Researcher: Which surface does this nanobody cover on SixA, the phosphohistidine phosphatase from Methanoregula?

Target: MDLYLLRHGKAGQSPGGFDDNTRPLTAEGKKEIRNAGRFLKKRKIRFDGIATSPLLRARETAEIVAKVTGAKEDPAIWDELAPNGDPDTLCYQASQYGDDAVLLLVGHEPSLAGLISRVIAREGSASVALGKGGLAKIRHFSFEHSPSGELQWLLTSGLLSEME

Starting nanobody: QVQLQESGGGLVQAGGSLRLSCAASGQTSGLAIMGWFRQAPGKEREFVALIFLLSGDTYYADSVQGRFTISRDNAETTVYLQMNSLKPEDTAVYYCAAESLVISRSGPGKYYWGQGTQVTVSS

Here is the predicted structure of the unmutated complex.
Amino acid sequence: MDLYLLRHGKAGQSPGGFDDNTRPLTAEGKKEIRNAGRFLKKRKIRFDGIATSPLLRARETAEIVAKVTGAKEDPAIWDELAPNGDPDTLCYQASQYGDDAVLLLVGHEPSLAGLISRVIAREGSASVALGKGGLAKIRHFSFEHSPSGELQWLLTSGLLSEME
Amino acid sequence: QVQLQESGGGLVQAGGSLRLSCAASGQTSGLAIMGWFRQAPGKEREFVALIFLLSGDTYYADSVQGRFTISRDNAETTVYLQMNSLKPEDTAVYYCAAESLVISRSGPGKYYWGQGTQVTVSS
Repeated sequence: MDLYLLRHGKAGQSPGGFDDNTRPLTAEGKKEIRNAGRFLKKRKIRFDGIATSPLLRARETAEIVAKVTGAKEDPAIWDELAPNGDPDTLCYQASQYGDDAVLLLVGHEPSLAGLISRVIAREGSASVALGKGGLAKIRHFSFEHSPSGELQWLLTSGLLSEME
Repeated sequence: QVQLQESGGGLVQAGGSLRLSCAASGQTSGLAIMGWFRQAPGKEREFVALIFLLSGDTYYADSVQGRFTISRDNAETTVYLQMNSLKPEDTAVYYCAAESLVISRSGPGKYYWGQGTQVTVSS
């Protein structure tokens, strides 16, 4: 299966100043995510599923990409994409989409970089960073006891903005 | 700590062809993306073409689609831009760019820019 990993866009302060879960995207963050969405649309990527962390900044990110790419269904909320989500449970859920599926996961660091690291290096030993609004593609993703696949590319939000 | 050196620019008549080269040197093992941007006098820099070094996938600006081809040498960190059916509007300084995949835990990804090579297309 093809697995796309997107870190949420730049986020602001929560309305009360205390609840991290309700930090919304900034105007700049929304623009960054629209750039990522337009790249995917121009490549004619159609997702069989879009899953997102329950945190507001991730949900807004997923909704923008879903709208820009013309997704027919709303993004699904997966607790495993939250910052404290279990990495192996996440991989297992993703793998249930089947061998020909195209799936987008919207989440956070360090979990997304950790998944990339485990795919490309033994015991997750590679140092990888996925910045806010960063987008990566893994080809031939599968999961039995550990994640496997091929990292095809990683795009930063800065490079995506240069391509507009 | 990556250095990019462009070559192959010059003067060519409309309808002609040029091939640009970009050689990367230094700590190149972490490079994941290489590509080309251009800047005409008095204009903003614009995207031209990109190649993903891990997959070989390519991506083009609409203005060059079908006329330009980006490619790489499999043995070296060198990318090429084959420019066919050149138009006076393609006149610009062409910059090579690269993005690193492997970065420190405390730092973002880095962009590297070459010094540019002039392409002039006469009518």

Modeller: It covers target strand residues Leu151 to Leu155, nearby loops, and helical patches bearing Phe39, Lys42 and Arg43, and Leu159, Glu162 and Met163. All three binder CDRs and part of the framework take part. Numbering is sequential along each chain and follows no antibody scheme. The structures and every change in binding are computed, with no measurement to confirm them.

Researcher: Call the best design so far the template. Does its L50F, L54I, Y59H mutant gain or lose affinity?

Modeller: It is predicted to lose affinity. In the template, binder Leu50 rests on target Met163, binder Leu54 on target Leu151, and binder Tyr59 on target Phe39, Lys42, Arg43 and Met163. The mutant cannot be placed reliably, so disturbed packing is only an inference.

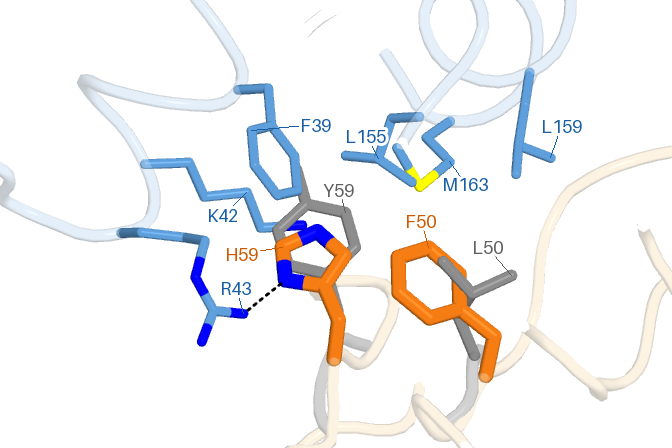
Y59H and L50F near target Phe39, Lys42, Arg43 and Met163, with old side chains gray, new ones orange and target residues blue. Here and below, any dashes link polar atoms that lie close in one sampled model; the discussion ignores those that don't recur across predictions.

Researcher: What do F52K and L54N do to binding?

Modeller: Predicted binding weakens. Binder Phe52 lies against target Phe39, Trp153 and Leu155. The new arrangement is uncertain, but a charged lysine and a polar asparagine probably suit these hydrophobic sites poorly.

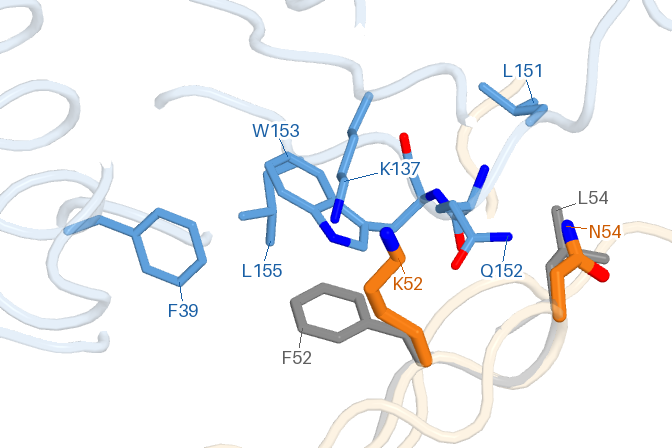
F52K and L54N, laid onto the template's pose, near target Phe39, Leu151, Trp153 and Leu155.

Researcher: I need a binder at least as good as the template. Does L54H with D57E clear that bar?

Modeller: No, it is predicted to fall short. It alters both the leucine against target Leu151 and binder Asp57, which forms a salt bridge with target Arg43. Without a dependable structure, contacts cannot say which matters.

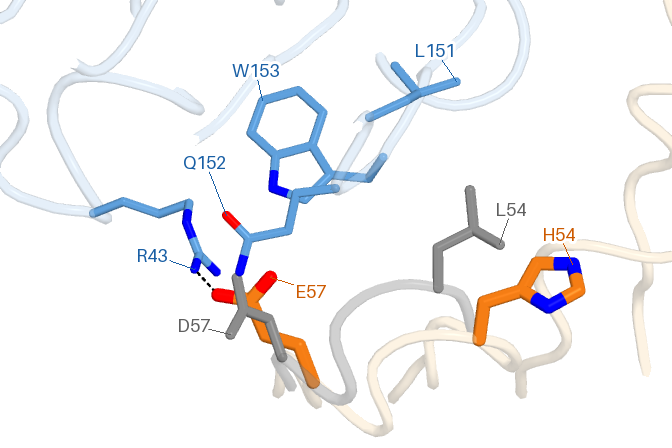
D57E and L54H near target Arg43, Leu151 and Trp153.

Researcher: Would D57E with R105E bind better or worse?

Modeller: Better, by prediction, and it becomes the template. One carbon longer than aspartate, binder Glu57 keeps the bridge to target Arg43, adds another to target Lys137 and hydrogen-bonds to target Trp153. Binder Arg105 only grazes target Ser127, and its replacement makes no lasting contact. The extra reach plausibly helps, and L54H looks the likelier cause of the previous loss, though neither is isolated.

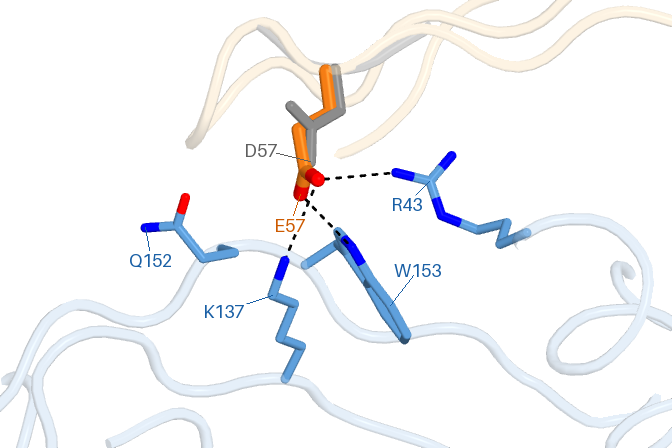
D57E near target Arg43, Lys137 and Trp153.

Researcher: After L50I and E99S, does the nanobody bind more or less avidly?

Modeller: Far less avidly, the prediction suggests. Binder Glu99 hydrogen-bonds to target Thr156 and lies against target Leu159. Serine may be too short for that, and isoleucine may fit target Met163 less well, but no trustworthy pose emerges.

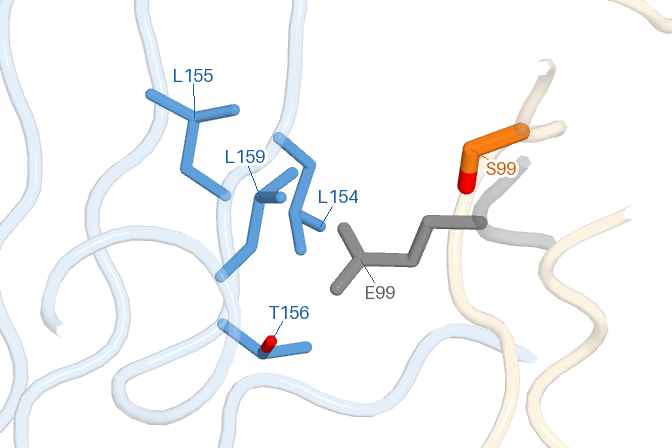
E99S near target Thr156 and Leu159.

Researcher: With L54Y and Y111A, would the complex be more or less stable?

Modeller: Much less stable, as computed. Binder Tyr111 lies on target Leu159, hydrogen-bonding to its backbone and to target Thr156. Alanine offers little to replace that, and tyrosine may crowd target Leu151, although the mutant's placement is unresolved.

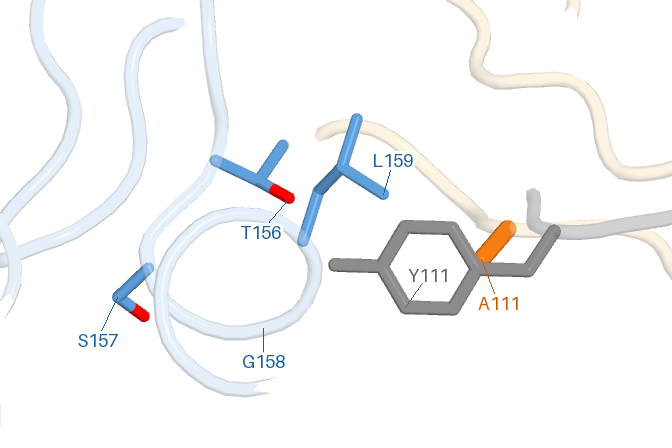
Y111A near target Thr156, Gly158 and Leu159.

Researcher: Does the L50M, S55G, E57I mutant gain or lose affinity?

Modeller: It loses a great deal of predicted affinity. Binder Ser55 hydrogen-bonds to the backbone of target Gln152. Glycine lacks that hydroxyl, isoleucine cannot form the glutamate's salt bridges, and methionine changes the shape facing target Met163. With no reliable structure, all three remain suspects.

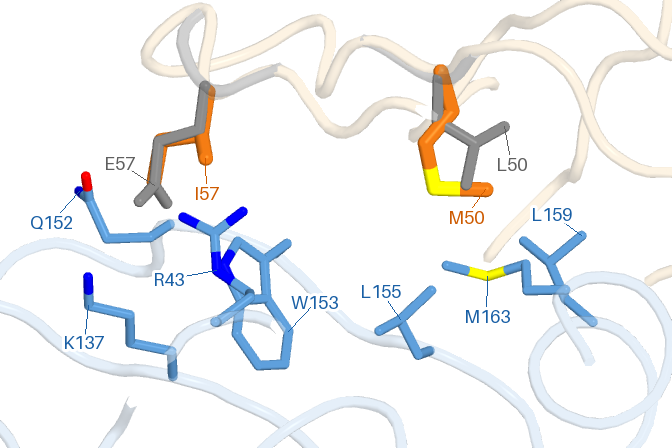
E57I and L50M, laid onto the template's pose, near target Arg43, Lys137 and Met163.

Researcher: What consequence do S55L and T58Q have?

Modeller: Binding is expected to become much weaker. Leucine cannot make serine's side-chain bond to target Gln152. Binder Thr58 meets target Arg43 through its backbone, which glutamine could also do, so I suspect S55L more, though the new contacts are unknown.

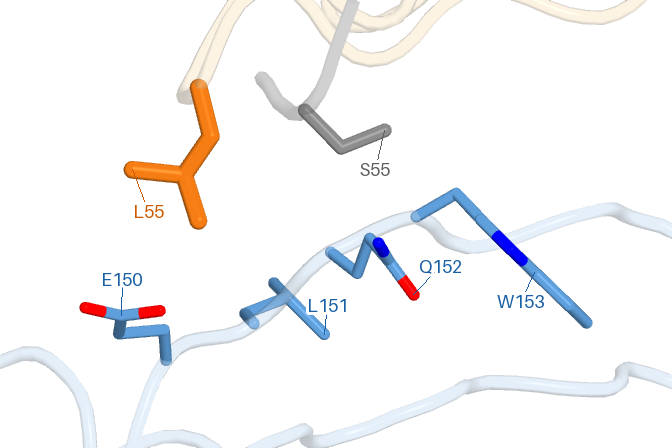
S55L near target Glu150 and Gln152.

Researcher: Does A32S with V102A at least match the template?

Modeller: Yes, it is predicted to surpass it, and both substitutions carry forward. Binder residue 32 has no persistent contact in either form, and binder Val102's light touch on target Ser127 and Val128 disappears. Binder Phe37 gains packing against target Leu159, but the contacts do not clearly explain the improvement.

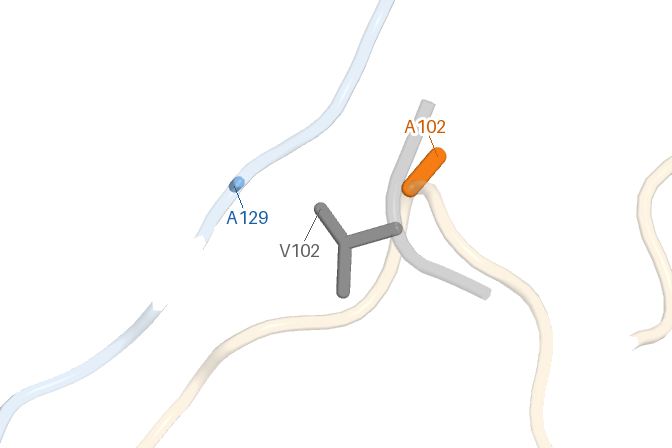
V102A near target Ala129.

Researcher: Would the G30N, I103L, Y111L mutant bind better or worse?

Modeller: Far better, as modelled, making it the new template. Binder Ile103 only skims target Thr156, whereas Leu103 settles against target Val128, as binder Leu101 now does. Binder Leu111 gives up the tyrosine's hydrogen bonds and just brushes target Leu159 and Glu162, while binder residue 30 stays unengaged. Binder Phe37 also reaches target Met163, and binder Glu99 bonds to target Thr156's backbone. Better hydrophobic packing may explain the gain, but no single substitution can take the credit.

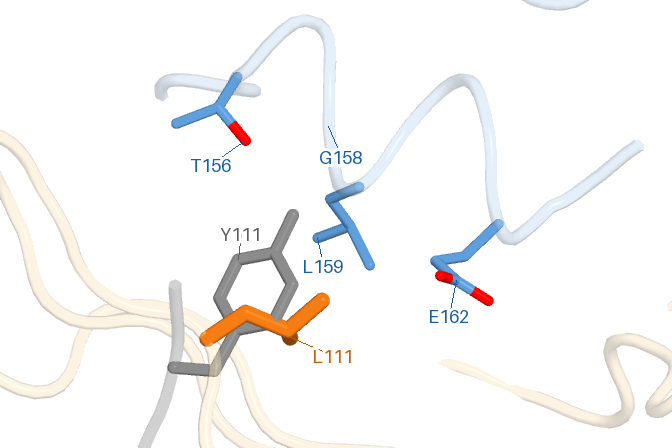
Y111L near target Thr156, Leu159 and Glu162.

Researcher: After L54V and S55Y, is binding more or less avid?

Modeller: Less avid, going by the prediction. The shorter valine scarcely reaches target Leu151, and the tyrosine lies against target Glu150 and Gln152 without serine's hydrogen bond. The disturbance seems to spread: binder Phe52, Glu57 and Leu103 lose their holds on target Phe39, Lys137 and Val128, respectively.

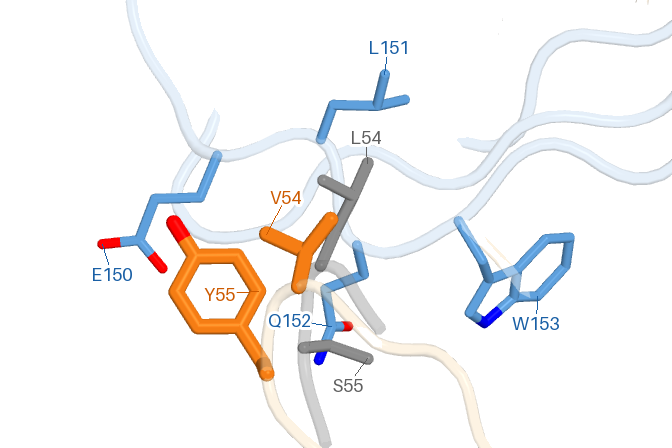
S55Y and L54V near target Glu150, Leu151 and Gln152.

Researcher: Would S32V, L54R and S55F make the complex more or less stable?

Modeller: Far less stable, by prediction. Binder residue 32 grazes target Leu154 either way. Binder Arg54 adds a bond to target Leu151's backbone, and binder Phe55 covers target Arg139, Glu150 and Gln152. These apparently cannot repay losing serine's hydrogen bond, the bridge to target Lys137, and the backbone pairing of binder Ser104 with target Ser127.

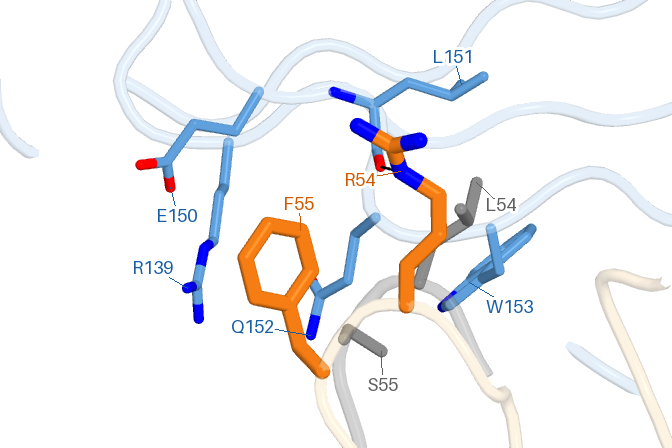
S55F and L54R near target Arg139, Glu150, Leu151 and Gln152.

Researcher: Does the S32V, I33Y, L111V mutant gain or lose affinity?

Modeller: Its computed affinity drops sharply. Binder Ile33 touches target Leu155 and Leu159, but tyrosine keeps only the latter. Binder Val111 falls out of contact, while Val32 changes little. Binder Phe37 and Leu50 both leave target Met163, so the bulky ring may be shifting the neighbouring packing.

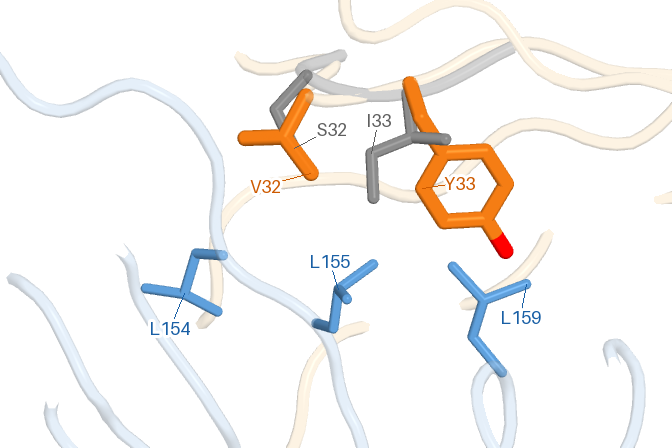
I33Y and S32V near target Leu154, Leu155 and Leu159.

Researcher: What effect do I33N, E57S and S104N have?

Modeller: Essentially none on predicted binding, so the template stays. Binder Asn33 trades packing on target Leu155 for a bond to target Leu154's backbone. Binder Ser57 loses both salt bridges, while binder Asn104 keeps the backbone pairing with target Ser127 and adds a side-chain bond there. The new bonds may offset the losses.

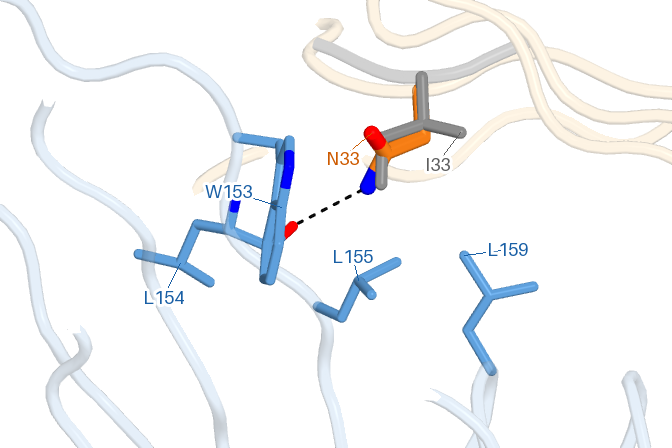
I33N near target Leu154, Leu155 and Leu159.

Researcher: Is the I33V, G107S, L111I mutant at least as good as the template?

Modeller: Yes, it is predicted to match it, though it does not replace it. Binder Val33 retains only a faint touch on target Leu159, binder Ile111 moves against target Gly158 and Leu159, and binder residue 107 stays free. A salt bridge appears between binder Glu105 and target Arg7, while binder Tyr60 and Asp62 release target Lys42. The changes seem to balance.

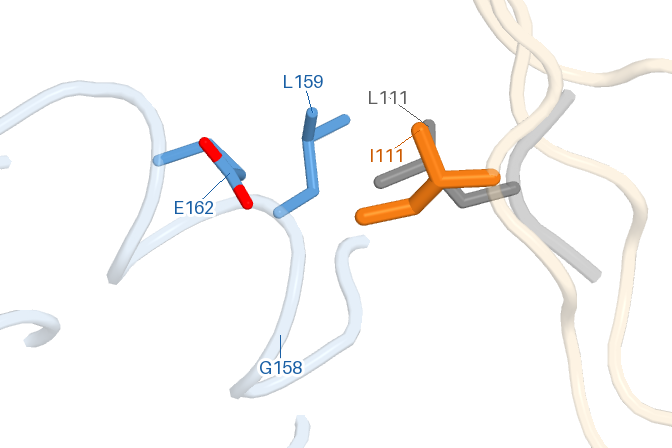
L111I near target Gly158, Leu159 and Glu162.

Researcher: Would Y59F with S104Y bind better or worse?

Modeller: About the same, as computed, and neither is kept. Binder Phe59 preserves the tyrosine's packing, suggesting that the ring matters more than the hydroxyl. Binder Tyr104 keeps the backbone bond to target Ser127 and adds packing there, while binder Tyr60 and Asp62 again let go of target Lys42.

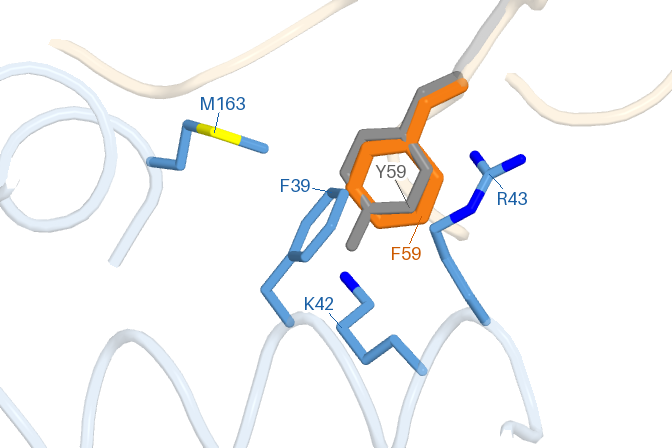
Y59F near target Phe39, Lys42, Arg43 and Met163.

Researcher: After F52Y and L54F, does the nanobody bind more or less avidly?

Modeller: Much less avidly, the modelling suggests. Binder Tyr52 keeps target Trp153 but loses Phe39 and Leu155, and binder Phe54 comes away from target Leu151. Binder Ile33 also loses target Leu155. An added hydroxyl and a bulkier side chain probably fit this hydrophobic patch badly.

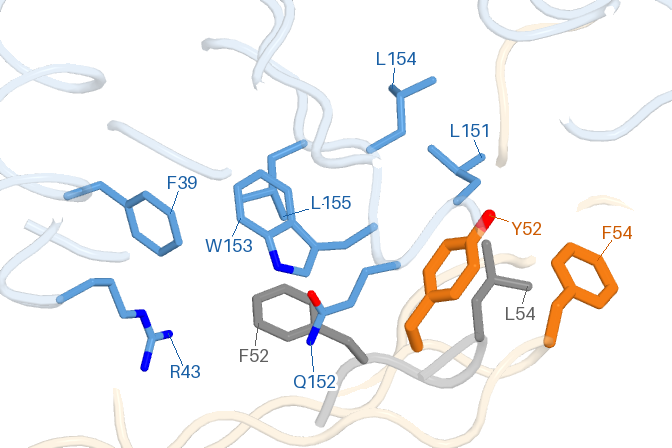
F52Y and L54F near target Phe39, Leu151, Trp153 and Leu155.

Researcher: With S32K and L101I, would the complex be more or less stable?

Modeller: It is predicted to be far less stable. Binder Leu101 spans target Val128 and Leu154, whereas isoleucine hardly reaches the former, and binder Lys32 loses serine's slight touch on the latter. Binder Leu103 and Ser104 also lose their holds on target Val128 and Ser127. Branching nearer the backbone may unsettle CDR3, though the lysine could contribute.

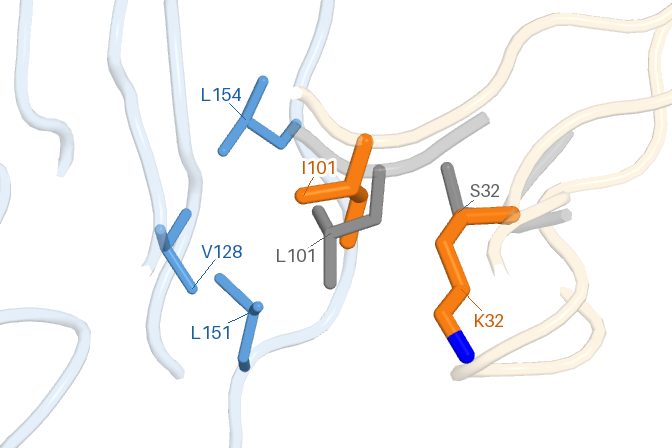
L101I and S32K near target Val128 and Leu154.

Researcher: Which design is best overall?

Modeller: The one carrying G30N, A32S, D57E, V102A, I103L, R105E and Y111L, which is predicted to bind far better than the start and has a confidently modelled interface.

Final nanobody: QVQLQESGGGLVQAGGSLRLSCAASGQTSNLSIMGWFRQAPGKEREFVALIFLLSGETYYADSVQGRFTISRDNAETTVYLQMNSLKPEDTAVYYCAAESLALSESGPGKLYWGQGTQVTVSS

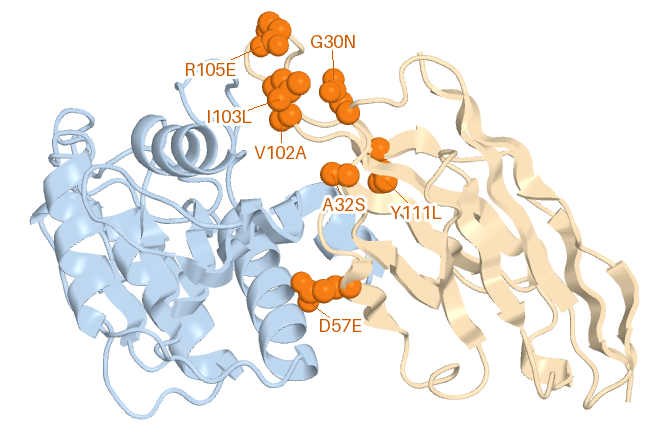
The whole final complex, with the target pale blue, the binder pale orange and side chains that differ from the start as orange spheres.

Researcher: What does this target want from a binder?

Modeller: The predictions favor closely fitted hydrophobic side chains, though every mutant combines substitutions, so individual preferences are inferred. In binder CDR2, that means Leu50 on target Met163, Phe52 on target Phe39, Trp153 and Leu155, Leu54 on target Leu151, and a tyrosine or phenylalanine at 59. Small, polar binder Ser55 suits the backbone of target Gln152.

In CDR3, they favor binder Leu101 and Leu103 around target Val128, binder Glu99 bonded to target Thr156, and backbone pairing of binder residues 102 and 104 with target Ala129 and Ser127. Binder Phe37 and Phe47 cover target Met163, and binder Arg45 pairs with target Glu162, though these go unvaried. Binder Glu57 complements target Arg43 and Lys137, but its bridges appear replaceable.

Binder position 104 tolerates larger side chains, 33 accepts modest ones, and 111 accepts leucine or isoleucine. The predictions argue against replacing binder Leu50, Phe52, Leu54 or Ser55, shortening Glu99, rebranching Leu101, or putting a large ring at 33.